# A Nanobody Interface on a DUF4258 Domain-Containing Protein

A phenylalanine on a β-strand is the most distinctive residue of this site on a DUF4258 domain-containing protein from Nitrososphaerota. A tryptophan and an isoleucine extend the nonpolar surface around it, flanked by an acidic patch and a helix bearing an arginine and a histidine. The binder is a nanobody, numbered sequentially along its chain rather than by an antibody scheme.

Target sequence: MSSPKRYSIRLTRHARLRSQQRDISEKQIESIINSPIETVYDPREDNYKSYGLAIHPYTKNQAYLLIVHSKFNTAVWIISVMWTTKGILKRYGFSTI

Starting nanobody: EVQLQASGGGLVQPGGSLRLSCAASGISVRTAMMSWYRQAPGKQREVVATIIGGDFTEYQDSVEGRFTISRDMAKNTVYLQMNSLKPEDTAVYFCNAQSRAPSGGEYWGQGTQVTVSS

A model of the two together, with the target as the first chain:
């Protein structure tokens, strides 16, 4: 069995503020970064988008959580986080949706 | 070989402005995470401003609204426009680049002194 390469996870100040405003926990972010359903590259922004499922704090139902990130040096930098929909995920080119 | 050459420091009165430049070679300012750090006497080096990817920027609280980080892709240069300077902005300023993974790497320029005093 093999261990995946591990990067430390760092939140930009913007991502931290957005996670607080949108009630997204750092544990939810870490869980998805470590085990995303799918990750796609965005060549326009030169970053990666990963999505997964998490419990939405208001509906108490599973919902899609999208994380925008990039890897620099030894860290994955979280640039933005948001709750999202299947329609938006399809526009980003996710194939498993 | 990666080289970062910071310049543009100097002596300025409170309320004045300076523009720092960081000319990069061996690394692209388009693809790297580019930051400005500063270190005042007796203090630890701290991040002041960062620019990533397209136009994502972020700043230390004490400088937000007064400082602007930017890039010129054609000159492969990063700038820090520093306005409304205060005595507490006095420090040596350093340019930093972190390469996009998987190559990995962190690089530092030589410091440029900024002194804000009447």
């Amino acid at each position: 069995m093999s261990s995946p390469k591990r990067y430390s996870i760092r939140l930009t100040r913007h991502a931290r503020l957005r996670s607080q405003q949108r009630d997204i926990s750092e544990k939810q972010i870490e869980s998805i970064i470590n085990s995303p359903i799918e990750t796609v590259y965005d060549p326009r922004e030169d970053n990666y988008k990963s999505y997964g499922l998490a419990i939405h704090p208001y509906t108490k139902n599973q919902a899609y959580l999208l994380i925008v990130h990039s890897k620099f040096n030894t860290a994955v930098w979280i640039i933005s986080v948001m709750w999202t929909t299947k329609g938006i995920l399809k526009r980003y080119g996710f194939s498993t949706i | 070989e990666v080289q970062l050459q910071a310049s543009g420091g100097g002596l300025v009165q409170p309320g004045g402005s300076l523009r720092l430049s960081c000319a990069a070679s061996g690394i692209s300012v388009r693809t790297a995470m580019m930051s400005w750090y500063r270190q005042a006497p007796g203090k630890q080096r701290e991040v002041v401003a960062t620019i990533i990817g397209g136009d994502f920027t972020e700043y230390q609280d004490s400088v937000e609204g007064r400082f602007t980080i930017s890039r010129d892709m054609a000159k492969n240069t990063v700038y820090l426009q520093m306005n409304s300077l205060k005595p507490e902005d006095t420090a040596v300023y350093f340019c930093n680049a972190q390469s996009r993974a998987p190559s990995g790497g962190e690089y530092w320029g030589q410091g440029t002194q900024v002194t804000v005093s009447s």

Every structure here is a model, and every statement about binding is a prediction drawn from the modelled interface, not a measurement. Each variant is built on, and compared with, the best design so far, called the baseline.

## The surroundings of Phe72 and Asp46

The first variant combines G53S in CDR2 with P102M in CDR3. The binder's Gly53 only grazes target Glu45, and its Pro102 brushes target Lys5 and Tyr7. The pair is predicted to diminish binding and is dropped. Ser53 rests against target Asp46 and hydrogen-bonds to its backbone, while Met102 meets target Tyr7. However, the binder's Ala101 loses its contacts with target Tyr7 and Lys71, including a backbone hydrogen bond to the lysine. That loss may outweigh the gains, though neither mutation can be singled out.

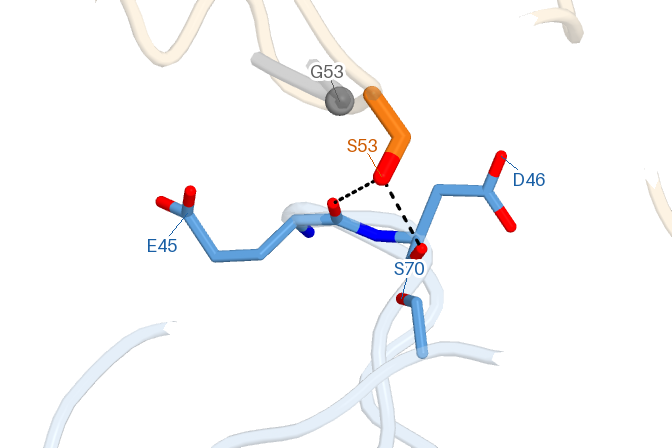
G53S is shown with target Glu45, Asp46 and Ser70, with the old side chain gray, the new one orange and target residues blue, as in all close-ups. In every panel, a dashed line is a polar contact in that particular model; the description keeps to bonds found in a majority of the models.

M33Y replaces a CDR1 methionine that lies against target Phe72 and Trp77. Predicted binding falls sharply, and the baseline stands. The variant cannot be placed on the target with confidence. A flexible methionine can mould itself to aromatic neighbours, whereas the rigid tyrosine ring probably finds too little room.

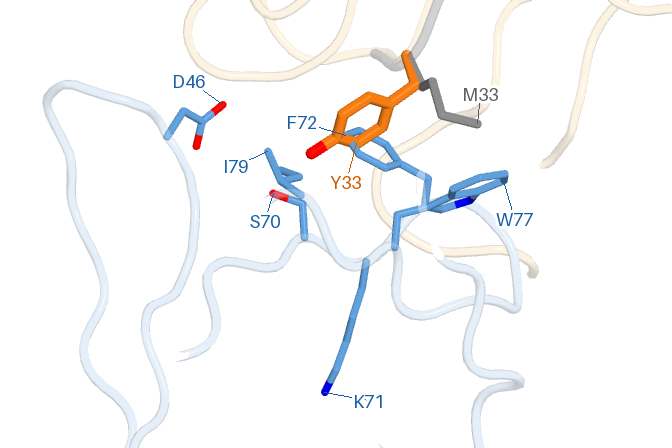
M33Y is laid onto the earlier design's pose, near target Lys71, Phe72, Trp77 and Ile79.

T31W and I52Y are made together. The binder's Thr31, in CDR1, skims target Asp46 and Phe72, and its Ile52, in CDR2, sits against that phenylalanine. This combination is predicted to diminish binding severely and is discarded. No reliable complex emerges. The added rings may crowd the surface around Phe72, but their separate effects are unknown.

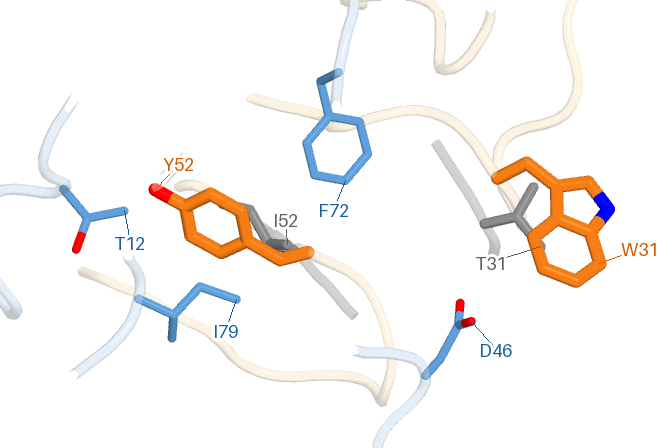
I52Y and T31W appear with target Thr12, Asp46, Phe72 and Ile79.

R100V alters a CDR3 arginine that forms a salt bridge with target Asp46, hydrogen-bonds to its backbone and leans on both that residue and target Phe72. The result is a large predicted loss, so the arginine stays. The model finds no convincing arrangement, plausibly because valine has neither the reach nor the positive charge to engage the aspartate.

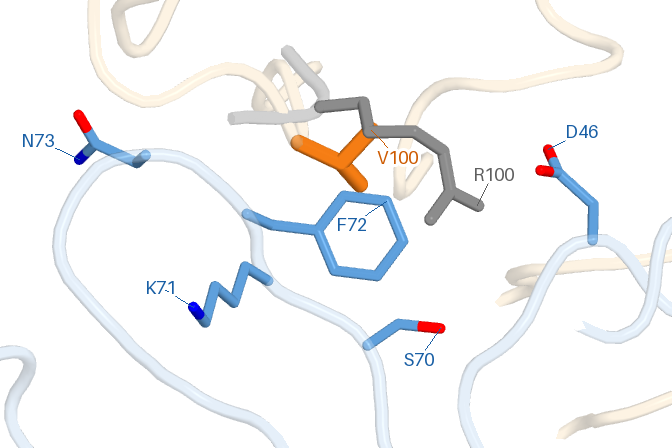
R100V is superimposed on the earlier pose, beside target Asp46, Ser70, Lys71 and Phe72.

## CDR3 along the Lys71–Asn73 segment

G104Q adds a side chain at a CDR3 position that has only marginal contact with target Asn73. It is predicted to boost binding, and the variant becomes the baseline. Gln104 now lies against the asparagine. An uncharged polar side chain suits this polar loop, and replacing glycine may also restrain the binder's backbone.

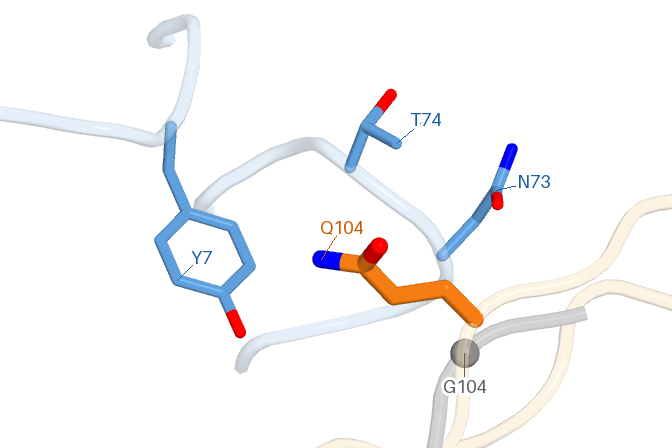
G104Q is drawn with target Tyr7, Asn73 and Thr74.

R100Y places an aromatic residue where the binder's arginine pairs with target Asp46 and touches target Phe72. Binding is predicted to diminish greatly, and the mutation is rejected. Again the position of the nanobody is uncertain. Tyrosine offers bulk and a hydrogen-bond donor yet fares poorly, as valine does, which suggests that the positive charge at the end of a long side chain is what matters.

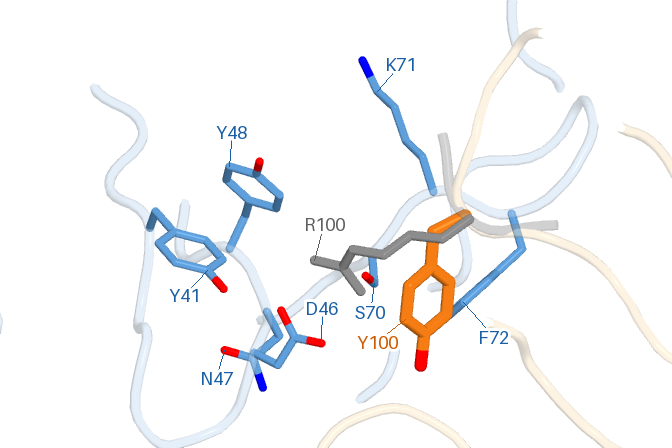
R100Y is overlaid on the earlier pose, among target residues including Asp46, Tyr48, Ser70 and Phe72.

## The helix and the strand backbone

The next variant joins E58D in CDR2 to S99P in CDR3. The binder's Glu58 contacts target Thr12 and Arg13 and hydrogen-bonds to the backbone of target Arg13 and His14. Its Ser99 shares a backbone hydrogen bond with target Asn73. Together the mutations are predicted to diminish binding markedly, leaving the baseline in place.

Asp58 and Pro99 preserve those hydrogen bonds, and the binder's Ile52 and Gln60 even gain contact with target Ile79 and Arg13, respectively. In CDR3, however, Gln98 leaves target Asn73, and Ala101 loses both its packing and its backbone bond with target Lys71. Proline may distort this loop, although the pair alone cannot establish that.

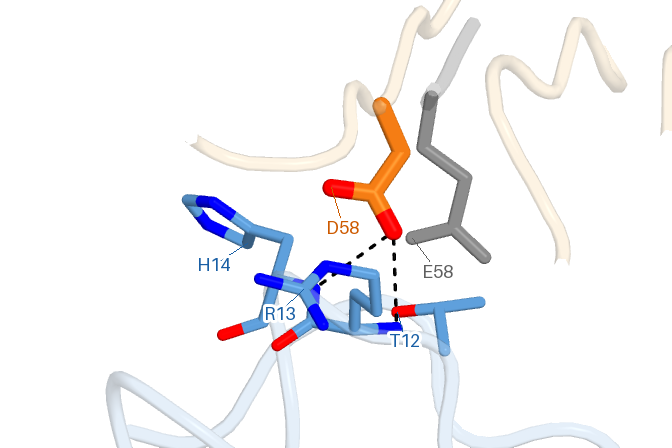
E58D is shown beside target Thr12, Arg13 and His14.

F56L removes a CDR2 ring that rests on target Thr12, His14 and Ile79. A steep drop in predicted binding rules it out. The variant has no dependable binding geometry. Leucine is also hydrophobic, so the likely requirement is a broad, flat side chain that spans the surface from helix to strand.

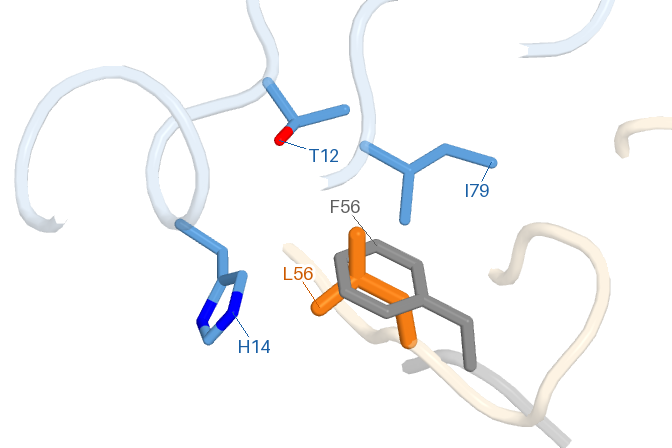
F56L appears with target Thr12, His14 and Ile79.

## The margins of the Phe72 patch

T31A and I52T both shrink binder side chains near target Phe72, which Thr31 touches lightly and Ile52 more fully. This variant is predicted to diminish binding strongly and is not kept. Its placement is unresolved. A short, polar threonine at position 52 may cover the ring poorly, but a contribution from T31A cannot be excluded.

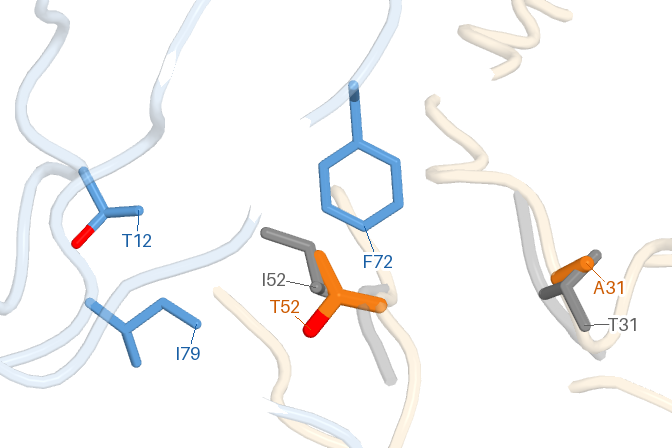
I52T and T31A are laid onto the earlier pose, with target Thr12, Phe72 and Ile79.

## Charged side chains at the edges of the site

E58D is now made alone, shortening the binder's glutamate that contacts target Thr12 and Arg13 and bonds to the helix backbone. Predicted binding is essentially unchanged, and Glu58 is retained. Asp58 still hydrogen-bonds to the backbone of target Arg13 and His14 and lies against both, while the binder's Ile52 gains contact with target Ile79. Either acid therefore seems adequate. This also points to S99P, alone or in combination with E58D, as the source of the earlier loss.

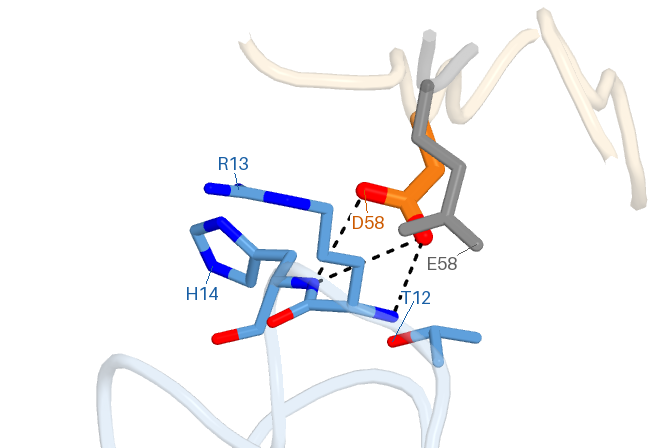
E58D on its own is drawn with target Thr12, Arg13 and His14.

A101D introduces an acid into CDR3, where alanine nestles against target Lys71 and shares a backbone hydrogen bond with it. The mutation is predicted to diminish binding heavily, so alanine remains. No trustworthy complex is obtained. Although a nearby lysine might seem to invite an acid, the close approach of the backbones may leave little space or water for a carboxylate.

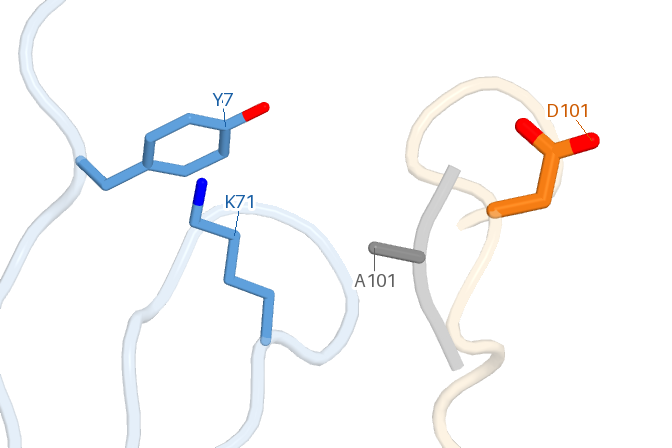
A101D is shown next to target Tyr7 and Lys71.

E106S changes a CDR3 glutamate that scarcely reaches target Asn73. The prediction is for much weaker binding, and the baseline holds. The model cannot settle on a placement, and so slight a contact does not explain why. The glutamate may help to shape the binder's own loop.

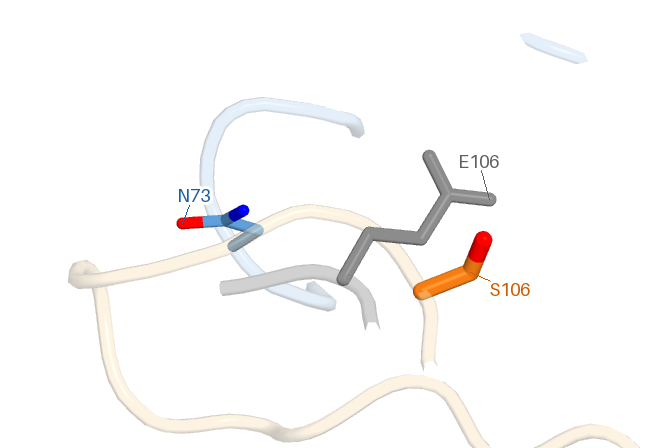
E106S appears with target Asn73.

## The nonpolar surface of Phe72, Trp77 and Ile79

I52M exchanges the binder's branched side chain on target Phe72 for a longer, unbranched one. The exchange is predicted to boost binding and is carried into a new baseline alongside G104Q. Met52 keeps the contact with Phe72 and extends to target Ile79. Flexible, nonpolar reach appears to suit this position, consistent with the poor showing of the paired variants containing tyrosine or threonine.

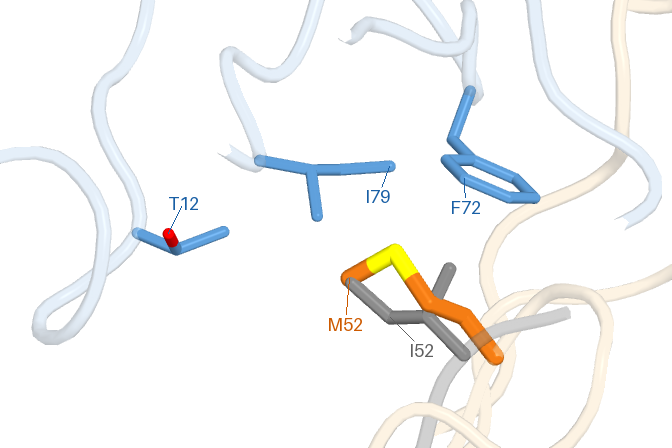
I52M is drawn with target Thr12, Phe72 and Ile79.

Q98L replaces a CDR3 glutamine that rests against target Asn73. It leaves predicted binding about where it was and is not adopted here. Leu98 touches target Phe72 and Trp77 as well as Asn73, so a wider contact does not necessarily bring a predicted gain.

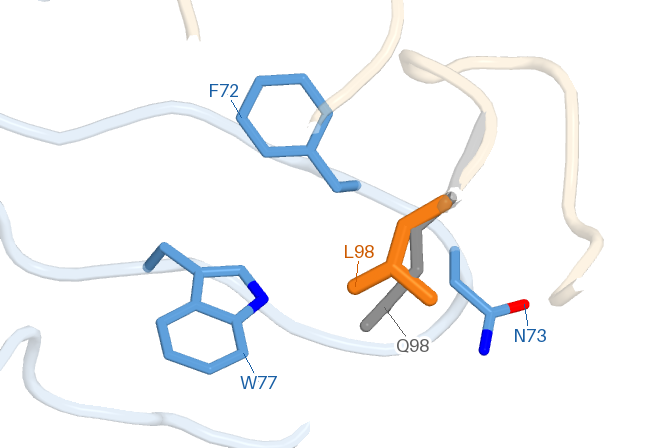
Q98L is shown with target Phe72, Asn73 and Trp77.

## CDR2 at the acidic patch

G53K puts a positive charge on the binder where glycine just brushes target Glu45 and Asp46. Despite the complementary charges, it is predicted to diminish binding drastically and is set aside. The variant lacks a credible bound position. The serine-containing variant also loses ground, so this turn may need the small size or backbone freedom of glycine.

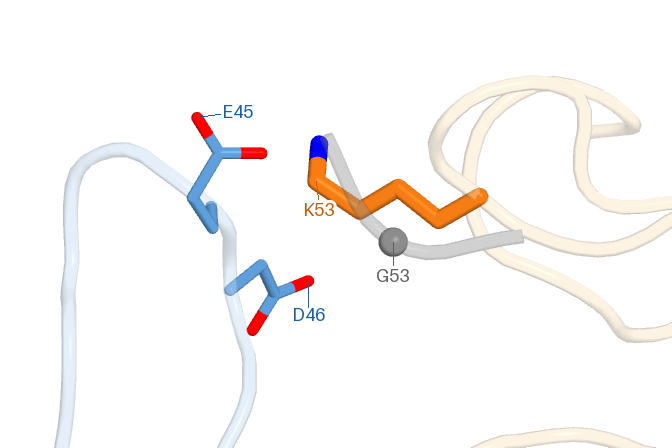
G53K appears beside target Glu45 and Asp46.

D55S is then combined with Q98L. The binder's Asp55, in CDR2, has no persistent contact with the target, while its Gln98 touches target Asn73. A predicted boost in binding makes this pair part of the baseline. Ser55 hydrogen-bonds to target Glu45 through both backbone and side chain. Leu98 again meets target Phe72, Asn73 and Trp77, and the binder's Gln104 gains contact with target Thr74. Since Q98L alone is neutral, D55S is the likelier cause, replacing a charge that could repel the acidic patch with a hydrogen-bond donor.

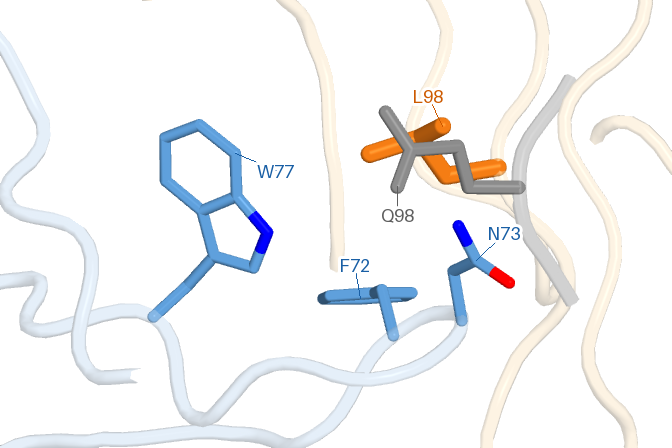
Q98L, as made in the paired variant, is drawn with target Phe72, Asn73 and Trp77.

## Contacts at Asn73 and the helix

L98Q restores the binder's glutamine in place of the leucine touching target Phe72, Asn73 and Trp77. The reversal makes no appreciable difference to predicted binding, and the baseline keeps Leu98. Gln98 contacts only Asn73, while the binder's Ala101 picks up target Tyr7. Because the advantage survives without leucine, the preceding gain can reasonably be assigned to D55S.

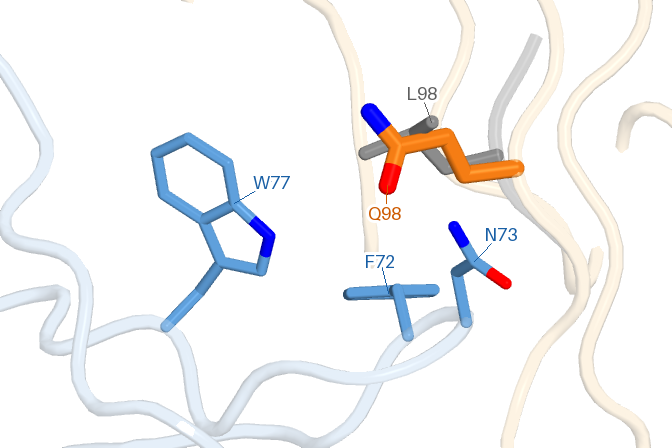
L98Q is shown with target Phe72, Asn73 and Trp77.

E58I substitutes a hydrophobic residue for the binder's glutamate that lies on target Thr12 and Arg13 and bonds to the backbone of target Arg13 and His14. It is predicted to diminish binding profoundly and is not retained. No well-defined complex results. Unlike glutamate or aspartate, isoleucine has no side-chain acceptor for the backbone amides exposed at the start of a helix, which probably accounts for the loss.

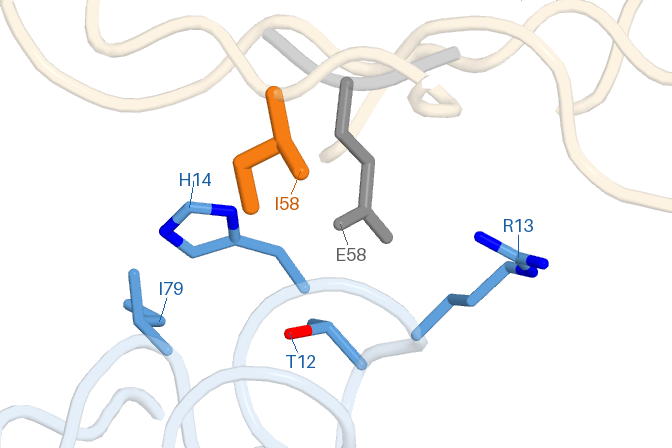
E58I appears with target Thr12, Arg13, His14 and Ile79.

## What the target asks of a binder

The best design carries I52M, D55S, Q98L and G104Q. Its modelled interface is confident, and it is predicted to bind far better than the starting nanobody.

Final nanobody: EVQLQASGGGLVQPGGSLRLSCAASGISVRTAMMSWYRQAPGKQREVVATIMGGSFTEYQDSVEGRFTISRDMAKNTVYLQMNSLKPEDTAVYFCNALSRAPSQGEYWGQGTQVTVSS

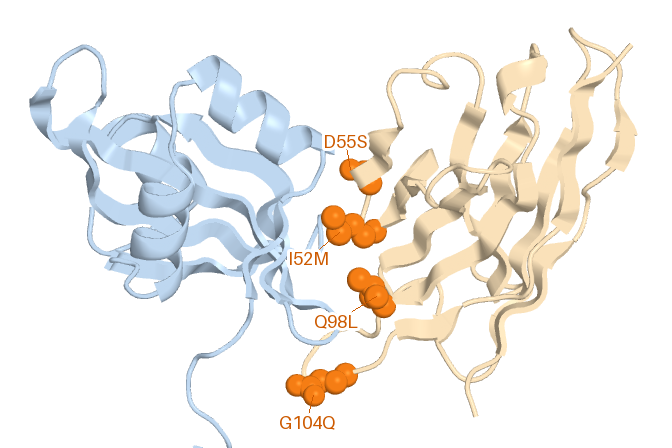
The whole final complex is shown with the target pale blue, the binder pale orange and the side chains that differ from the start as orange spheres.

The predictions favor flexible, nonpolar cover for target Phe72, with the binder's Met33 extending to target Trp77 and its Met52 to target Ile79. An aromatic ring at binder position 56 is favored across target Thr12, His14 and Ile79. Charge is favored where it has a specific partner: the binder's Arg100 pairs with target Asp46, and an acid of either length at binder position 58 meets the helix backbone. Beside target Glu45, a small, neutral hydrogen-bond donor is preferred at binder position 55.

In CDR3, the models favor keeping the backbone bonds from Ser99 and Gly105 to target Asn73 and from Ala101 to target Lys71. Glutamine suits binder position 104, near target Asn73 and Thr74, while position 98 accepts glutamine or leucine.

On the binder, the predictions argue against tyrosine at 33, leucine at 56, a hydrophobic residue at 58, uncharged residues at 100 and aspartate at 101. They also discourage replacing Gly53 or Glu106, however little these touch the target. Evidence against proline at 99, methionine at 102, changes at 31, and tyrosine or threonine at 52 is less direct, because it comes from paired mutations.